The binder, a nanobody, covered a surface of the Rhodococcus YbaB/EbfC family DNA-binding protein made up of β-strands, their connecting loops and a neighbouring helix. All structures and binding effects described here were predicted, and none was measured.

Target sequence: MLEDVMAGLGEVTAEAMSVDGRVWVQVDGGGGMIALHLAESACRLEAAELSAAILATAHEAARIAARKRDRLLSDLRESFR

Starting nanobody: EVQLVESGGGLVQPGRSLTLSCAASGFTISNYPTGWYRQAPGKQRELVAAIYRGSTLYADSVKGRFTISRDNAKNSIYLQMNSLRPEDTALYYCARARPTGGIWPFLVWGQGTQVTVSS

Structure prediction before any mutation:
């Protein structure tokens, strides 16, 4: 159903954690960051290290969200053909 | 095969406590970031708490009330929920991350256990 796919697209999120467990990010279906959580130990990172970890984690979450979105759109195209 | 099975949900009054359990099979839980997420109807899924090695993370809305723990011998994680509020009402999911590109996306999910907090 078109309504079901459109609702699913609005609900797409992806969640990821940095390799050391200090940074957690959630993004929406367009890759926009909607939540960020830091472990207490993240305060011990230099600002440049923390910034790089946030960016890398957000980029990976965005890749996952894009794959989820693309799968929903592919399913929609198949339902019309 | 990899599975996560949640239990311990139920209906409770505000101010009471519950403990959720998540039993993992098909992998060693201490090798992966794991955590608890929740989703109320019509809302975005949100992190509640996550644990990896010596680090824990909590959503601000649950800090001081909820505690995540891991028991490696039982291959399980737990969520102790104290001072429950109606806004804690949600389907609670256990989740595990997988390594991808040097980062841990959360890609393995249980079916969830319902927690309802009402008078």
């Amino acid at each position: 159903m078109l309504e079901d796919v459109m609702a699913g697209l609005g609900e797409v999120t992806a969640e990821a954690m940095s390799v050391d467990g200090r940074v957690w990010v959630q993004v929406d279906g367009g890759g926009g960051m909607i939540a960020l959580h830091l472990a207490e130990s993240a305060c011990r990172l230099e600002a440049a290290e923390l910034s790089a970890a946030i960016l890398a984690t957000a980029h990976e979450a965005a890749r996952i969200a894009a794959r989820k979105r693309d799968r929903l759109l592919s399913d929609l195209r198949e339902s019309f053909r | 095969e990899v599975q996560l099975v949640e239990s311990g949900g139920g209906l409770v009054q505000p101010g009471r406590s519950l403990t959720l359990s998540c039993a993992a099979s098909g992998f060693t839980i201490s090798n992966y970031p794991t955590g608890w997420y929740r989703q109320a109807p019509g809302k975005q899924r949100e992190l509640v708490a996550a644990i990896y090695r010596g680090s824990t993370l909590y959503a601000d809305s649950v800090k001081g009330r909820f505690t995540i723990s891991r028991d490696n011998a039982k291959n399980s994680i737990y969520l102790q929920m104290n001072s429950l509020r109606p806004e804690d009402t949600a389907l609670y999911y256990c989740a595990r991350a997988r390594p991808t590109g040097g980062i841990w996306p959360f890609l393995v999910w249980g079916q969830g256990t319902q927690v309802t907090v009402s008078s």

Numbering is sequential along each chain and follows no antibody scheme. At the start, binder W104 and F106 in the CDR3 loop paired their backbones with target strand residues M17 and E15, while binder T100, I103, P105 and L107 lay against the helix carrying target E60 and I64. In CDR2, Y52 met target D20, and L57 met target W24, L38 and A39. P33 in CDR1 touched target M17, and framework residues Y37, R45 and L47 also engaged the strands.

Following W104V and F106H in CDR3, the complex showed greatly impaired predicted binding compared with the start. Both original rings had rested on target M17, with W104 also reaching target V19 and F106 reaching target E15 and W24. The variant could not be placed reliably on the target. Loss of hydrophobic surface was a plausible cause, though neither substitution could be singled out here.

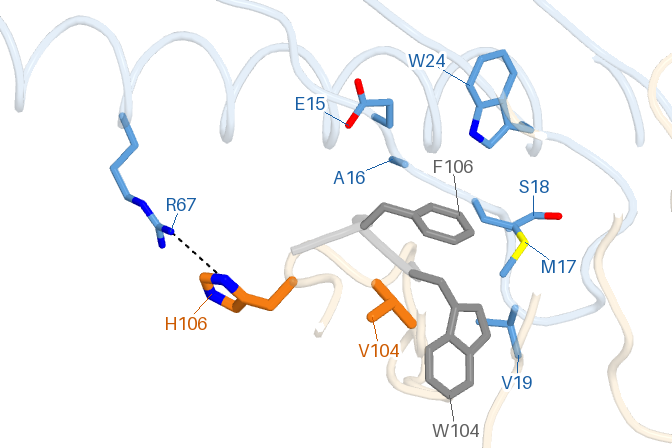
W104V and F106H near target E15, M17, V19 and W24, with old side chains in gray, new ones in orange and target residues in blue. Here and below, any dashes link polar atoms that lie close in one sampled model; a bond that most other predictions lack is treated as absent in the text.

All told, the S55N and I103V variant was predicted to bind more strongly, and it became the best design so far. In CDR2, serine had only grazed the target, whereas the longer asparagine lay against target G21 and A39 and hydrogen-bonded to target S41 and the D20 backbone. In CDR3, valine kept target A56 and E60 but gave up T57. The new hydrogen bonds seemed the likelier source of the gain, although the substitutions were not separated.

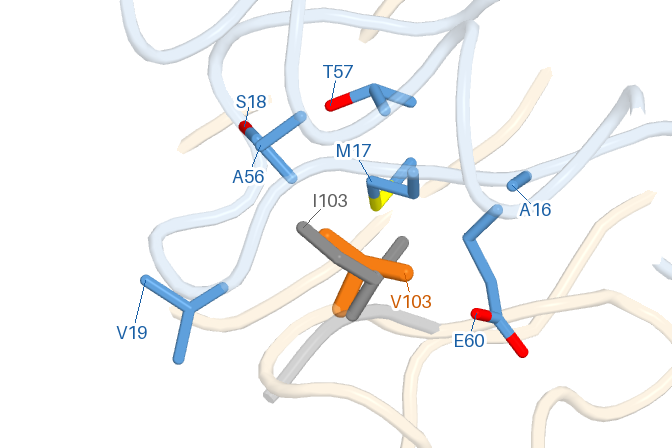
I103V near target A56, T57 and E60.

Introducing W104V into this design sharply decreased its predicted affinity. Tryptophan had covered target M17 and V19 and hydrogen-bonded to the backbone of each, while valine held no lasting contact. Even the backbone pairing disappeared, although valine can form such bonds, which suggested that the large indole ring helped hold CDR3 against the strand.

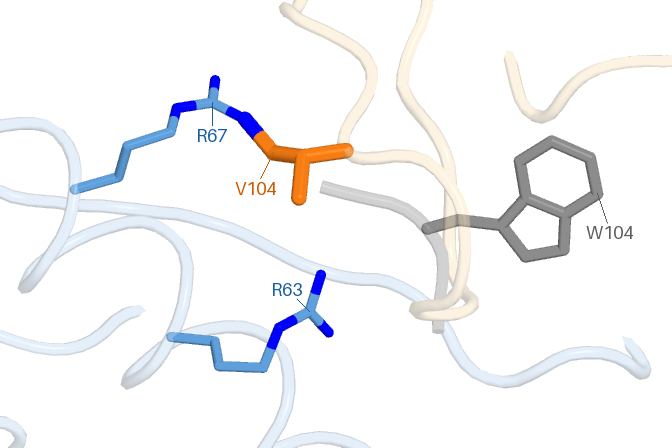
W104V with target R63 and R67, the old binder laid onto the new pose.

Taken as a whole, the Y52I, W104V and P105F variant was expected to bind far less tightly than the best design so far. Binder Y52 had leaned on target D20 and G21, and P105 on target I64, but no dependable model of the new complex emerged. Since W104V was very damaging by itself, little could be learned about its companions.

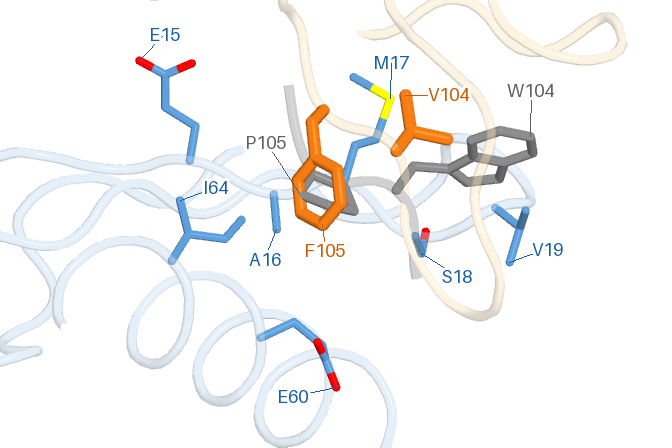
W104V and P105F near target M17, V19, E60 and I64.

Following Y52G in CDR2, the modelled complex showed impaired binding. The tyrosine had covered the target loop at D20 and G21, and glycine, lacking a side chain, only brushed target M17 and G21. Binder W104 also lost its packing on target M17 and its hydrogen bond to V19, so the tyrosine may have supported CDR3 as well.

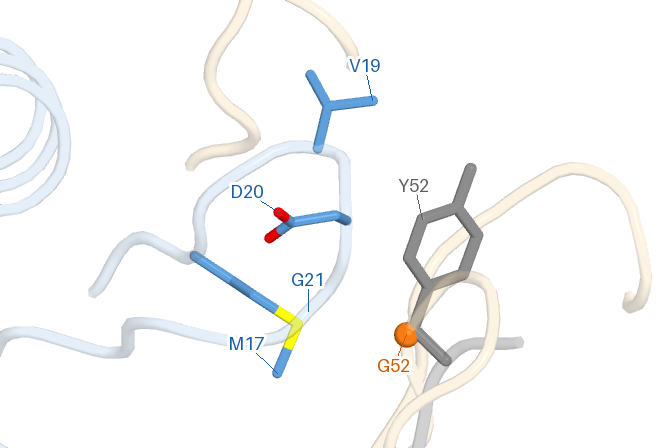
Y52G near target M17, V19, D20 and G21.

The L57T and V103L variant was, all told, computed to bind more weakly. Binder L57 had nestled against target W24, L38 and A39, but the smaller, more polar threonine met only target H37. Leucine at binder position 103 kept the same partners as valine, making the lost nonpolar packing in CDR2 the more probable explanation.

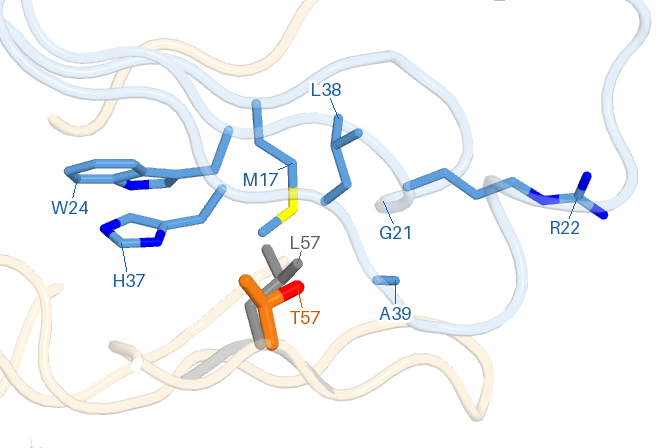
L57T near target W24, H37, L38 and A39.

Introducing L57I into the binder increased its predicted affinity, and the substitution was carried forward with S55N and I103V. Isoleucine retained target W24, L38 and A39 and added the strand residues V23 and H37. Leucine and isoleucine are equal in size, so the gain probably came from shape, with a branch nearer the backbone fitting this largely nonpolar patch better.

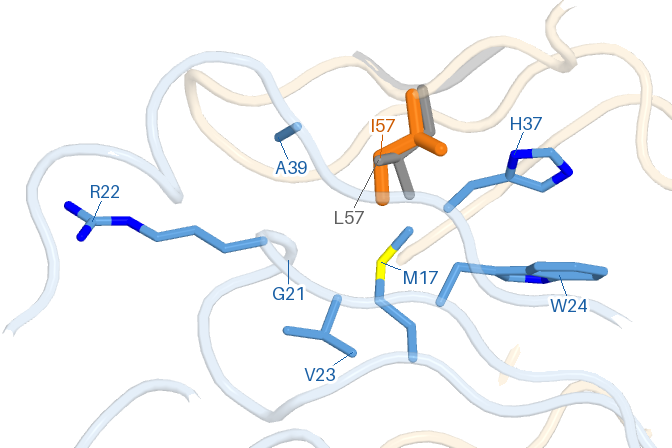
L57I near target V23, W24, H37 and A39.

Taken together, I57F and V103S were predicted to give looser binding than the best design so far. Phenylalanine kept isoleucine's partners and spread onto target M17, G21 and R22, while serine kept target E60 but lost A56. A wider footprint therefore did not guarantee a better design. The ring may have disturbed its neighbours, since binder Y52 and N55 both lost contact with target D20, or the cost may have lain with the serine.

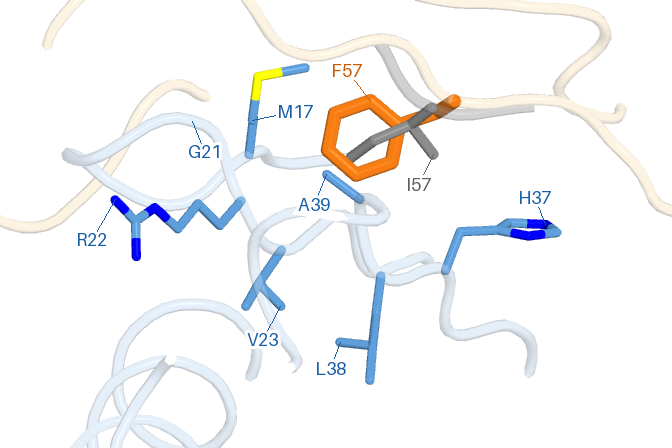
I57F near target M17, G21, R22, V23 and H37.

Following P33M in CDR1 and I57M in CDR2, predicted binding was severely impaired. Proline had sat on target M17 and isoleucine on the patch around target W24. With long, flexible methionines replacing both compact residues, the binder had no trustworthy placement, so contacts could not show which substitution mattered.

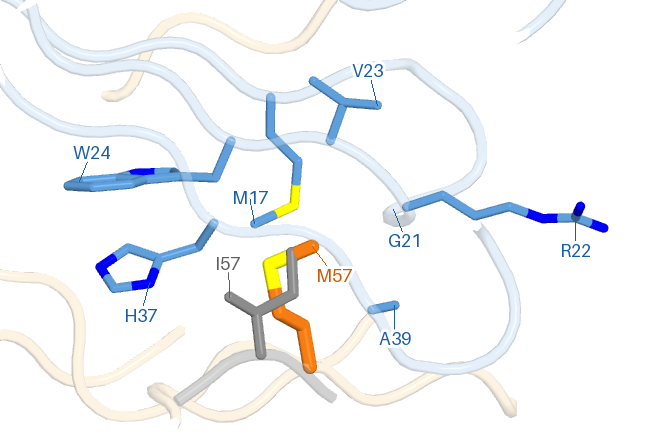
I57M near target V23, W24, H37 and A39.

Overall, the V103I and W104V variant bound much more weakly in the predictions. Isoleucine touched target A56 and E60 just as valine had, but binder position 104 again let go of target M17 and V19. The backbone bond between binder F106 and target E15 went too, consistent with tryptophan steadying this stretch of CDR3.

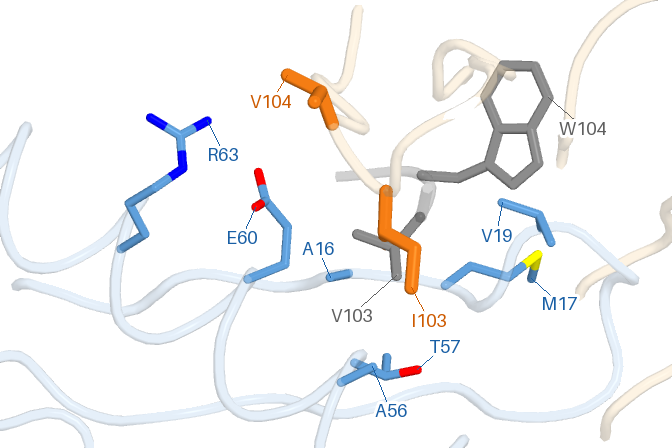
V103I and W104V near target M17, V19, A56 and E60.

Introducing I57R and V103S greatly decreased the binder's computed affinity. The old side chains had packed around target W24 and against target A56 and E60, respectively, and the new ones could not be located with confidence. A charged arginine probably suited the W24 patch poorly, particularly with target R22 nearby, though the serine may have contributed.

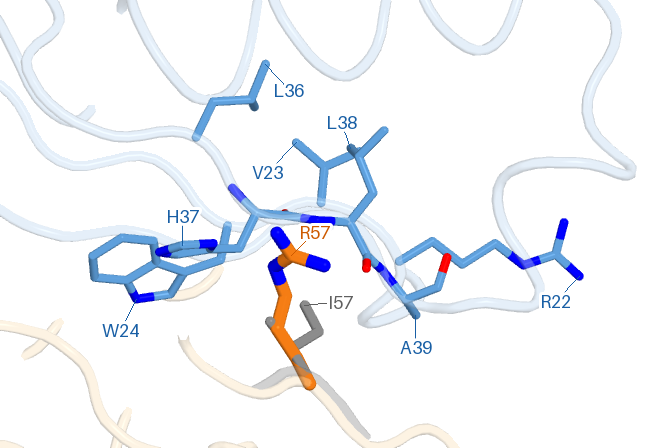
I57R near target R22, W24 and H37, the variant laid onto the earlier design's pose.

As a set, W104A, P105L and F106Q were expected to leave the binder far less tightly bound than the best design so far. Alanine merely skimmed target M17 and I64, leucine met target A16 where proline had met E60 and I64, and glutamine lost phenylalanine's hold on target E15 and W24. Removing both aromatic rings coincided with loss of the backbone pairing to the target strand, a likely reason for the large drop.

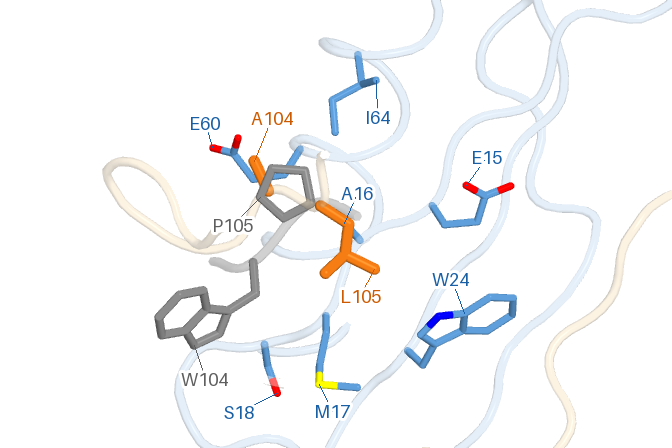
P105L and W104A near target A16, M17, E60 and I64.

Following P33M alone, the complex showed markedly impaired predicted binding. Methionine kept proline's contact with target M17 and added V19, while binder Y52 lost target D20 and binder T100 lost target E60. These shifts did not readily explain so large a loss. Proline's rigid ring may have shaped CDR1, or methionine may have crowded a site also used by binder W104.

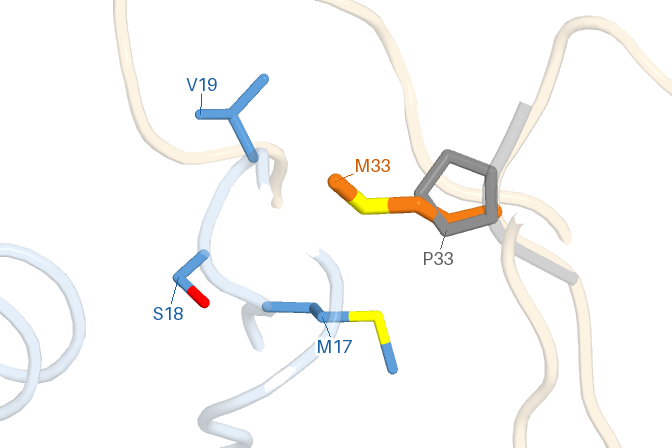
P33M near target M17, S18 and V19.

All told, the R53K, I57D and F106W variant was predicted to bind far more weakly. Binder R53 in CDR2 had made no stable contact, whereas I57 and F106 had both touched target W24. The variant gave no reliable bound arrangement. Burying aspartate's charge on a nonpolar patch would be costly, but the bulkier tryptophan could also have interfered.

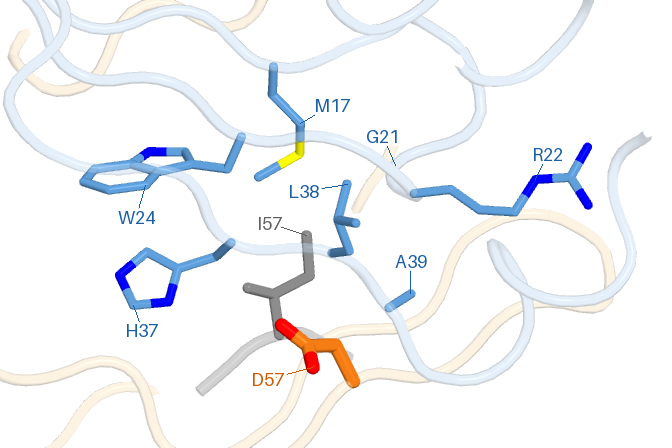
I57D near target W24, H37, L38 and A39.

Introducing T100H, V103M and F106V into CDR3 decreased the modelled affinity. Histidine replaced threonine's packing on target E60 with a hydrogen bond and reached target R63, and methionine added target T57. Valine preserved the backbone bond to target E15 but no longer reached W24. Extra contact with the helix may have failed to make up for the missing ring on the strands.

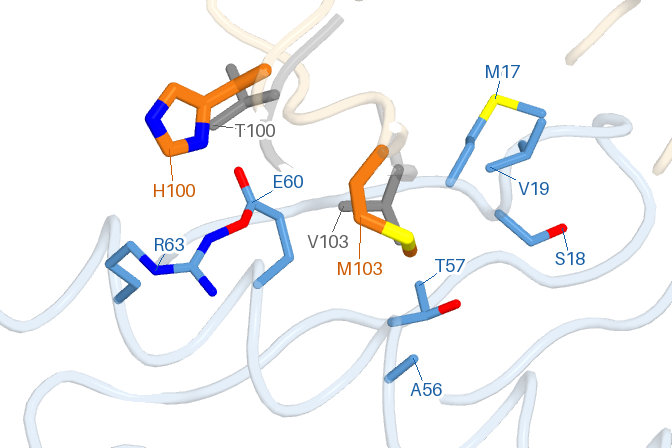
V103M and T100H near target A56, T57, E60 and R63.

Taken together, N55D, T100V and P105V were predicted to tighten binding, and all three entered the best design so far. Aspartate gave up the hydrogen bond to the target D20 backbone, kept target A39 and S41, and formed a salt bridge with target R22. Both valines made only glancing contact, where threonine and proline had rested on the helix. In the framework, binder Y37 gained a hydrogen bond to target E15 and binder Q44 gained one to the target E11 backbone, while other contacts lapsed. No single substitution could be credited.

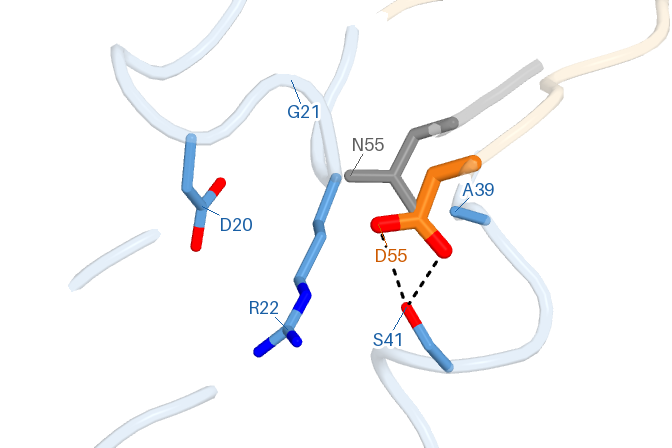
N55D near target D20, R22, A39 and S41.

Following I57A and V103P, computed binding was greatly impaired. Isoleucine had lain against target R22, W24, H37 and A39, and alanine kept hold of none of them. Proline still met the target helix, retaining E60 and exchanging strand residue A16 for A56 and T57. The vacated W24 patch was the likelier cause, though proline could also have constrained CDR3.

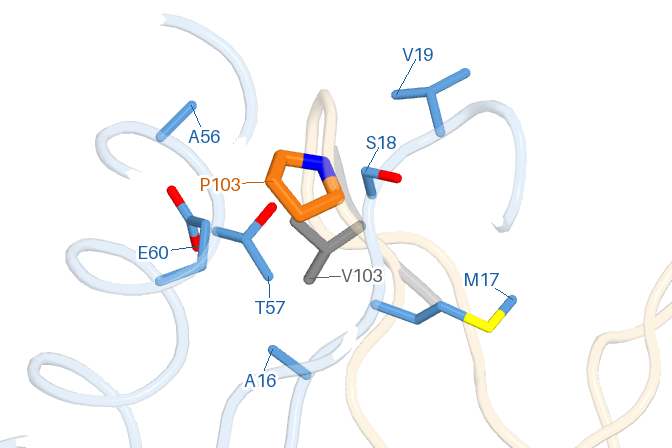
V103P near target A16, A56, T57 and E60.

On balance, the D55N variant was predicted to bind about as well as the best design so far, which kept its aspartate. Asparagine traded the salt bridge with target R22 for a hydrogen bond to the target D20 backbone, retaining A39 and S41. The two arrangements appeared roughly equivalent, so the salt bridge alone was unlikely to explain the earlier gain from N55D, T100V and P105V.

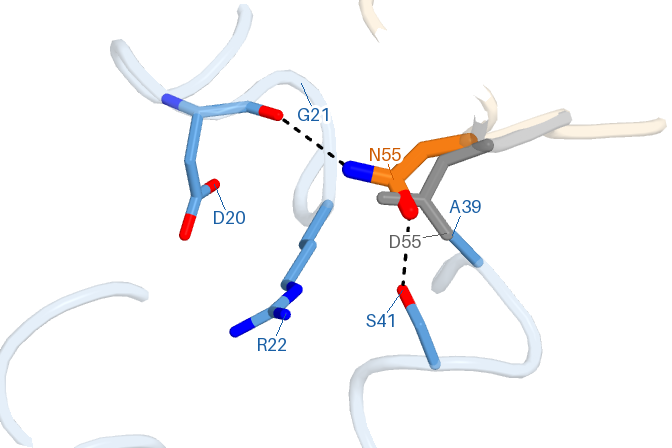
D55N near target D20, R22, A39 and S41.

The best design overall differed from the start by S55D, L57I, T100V, I103V and P105V. It was predicted to bind far better than the starting nanobody, and its interface was modelled with confidence.

Final sequence: EVQLVESGGGLVQPGRSLTLSCAASGFTISNYPTGWYRQAPGKQRELVAAIYRGDTIYADSVKGRFTISRDNAKNSIYLQMNSLRPEDTALYYCARARPVGGVWVFLVWGQGTQVTVSS

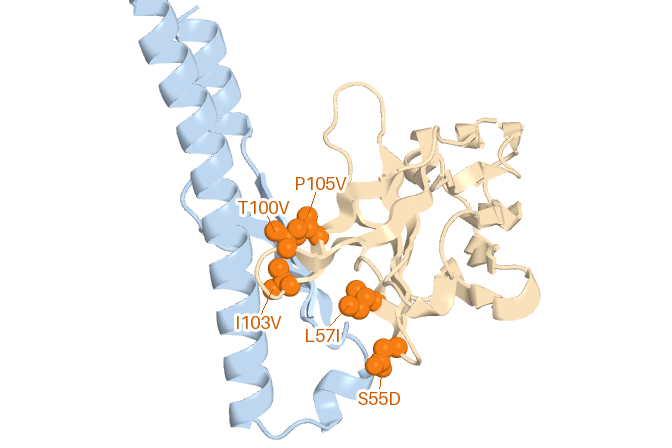
The whole final complex, with the target in pale blue, the binder in pale orange and the side chains that differ from the start as orange spheres.

The predictions favored a binder anchored on the target strands and the loop beside them. That meant tryptophan at binder position 104, over target M17 and V19, supported by a compact proline at binder position 33 and a tyrosine at 52 against target D20 and G21. Phenylalanine at binder position 106 also seemed worth keeping, although it was never changed alone. At binder position 57, the branched, medium-sized isoleucine best suited the patch around target W24, and at binder position 55 either aspartate or asparagine could hydrogen-bond to target S41. Valines at binder positions 100, 103 and 105 were compatible with better predicted binding, but their separate effects remained unresolved. The predictions argued against shrinking binder W104, removing the Y52 side chain or replacing P33 with methionine. Less directly, since other substitutions came with them, they also disfavored small, charged or bulky aromatic residues at binder position 57.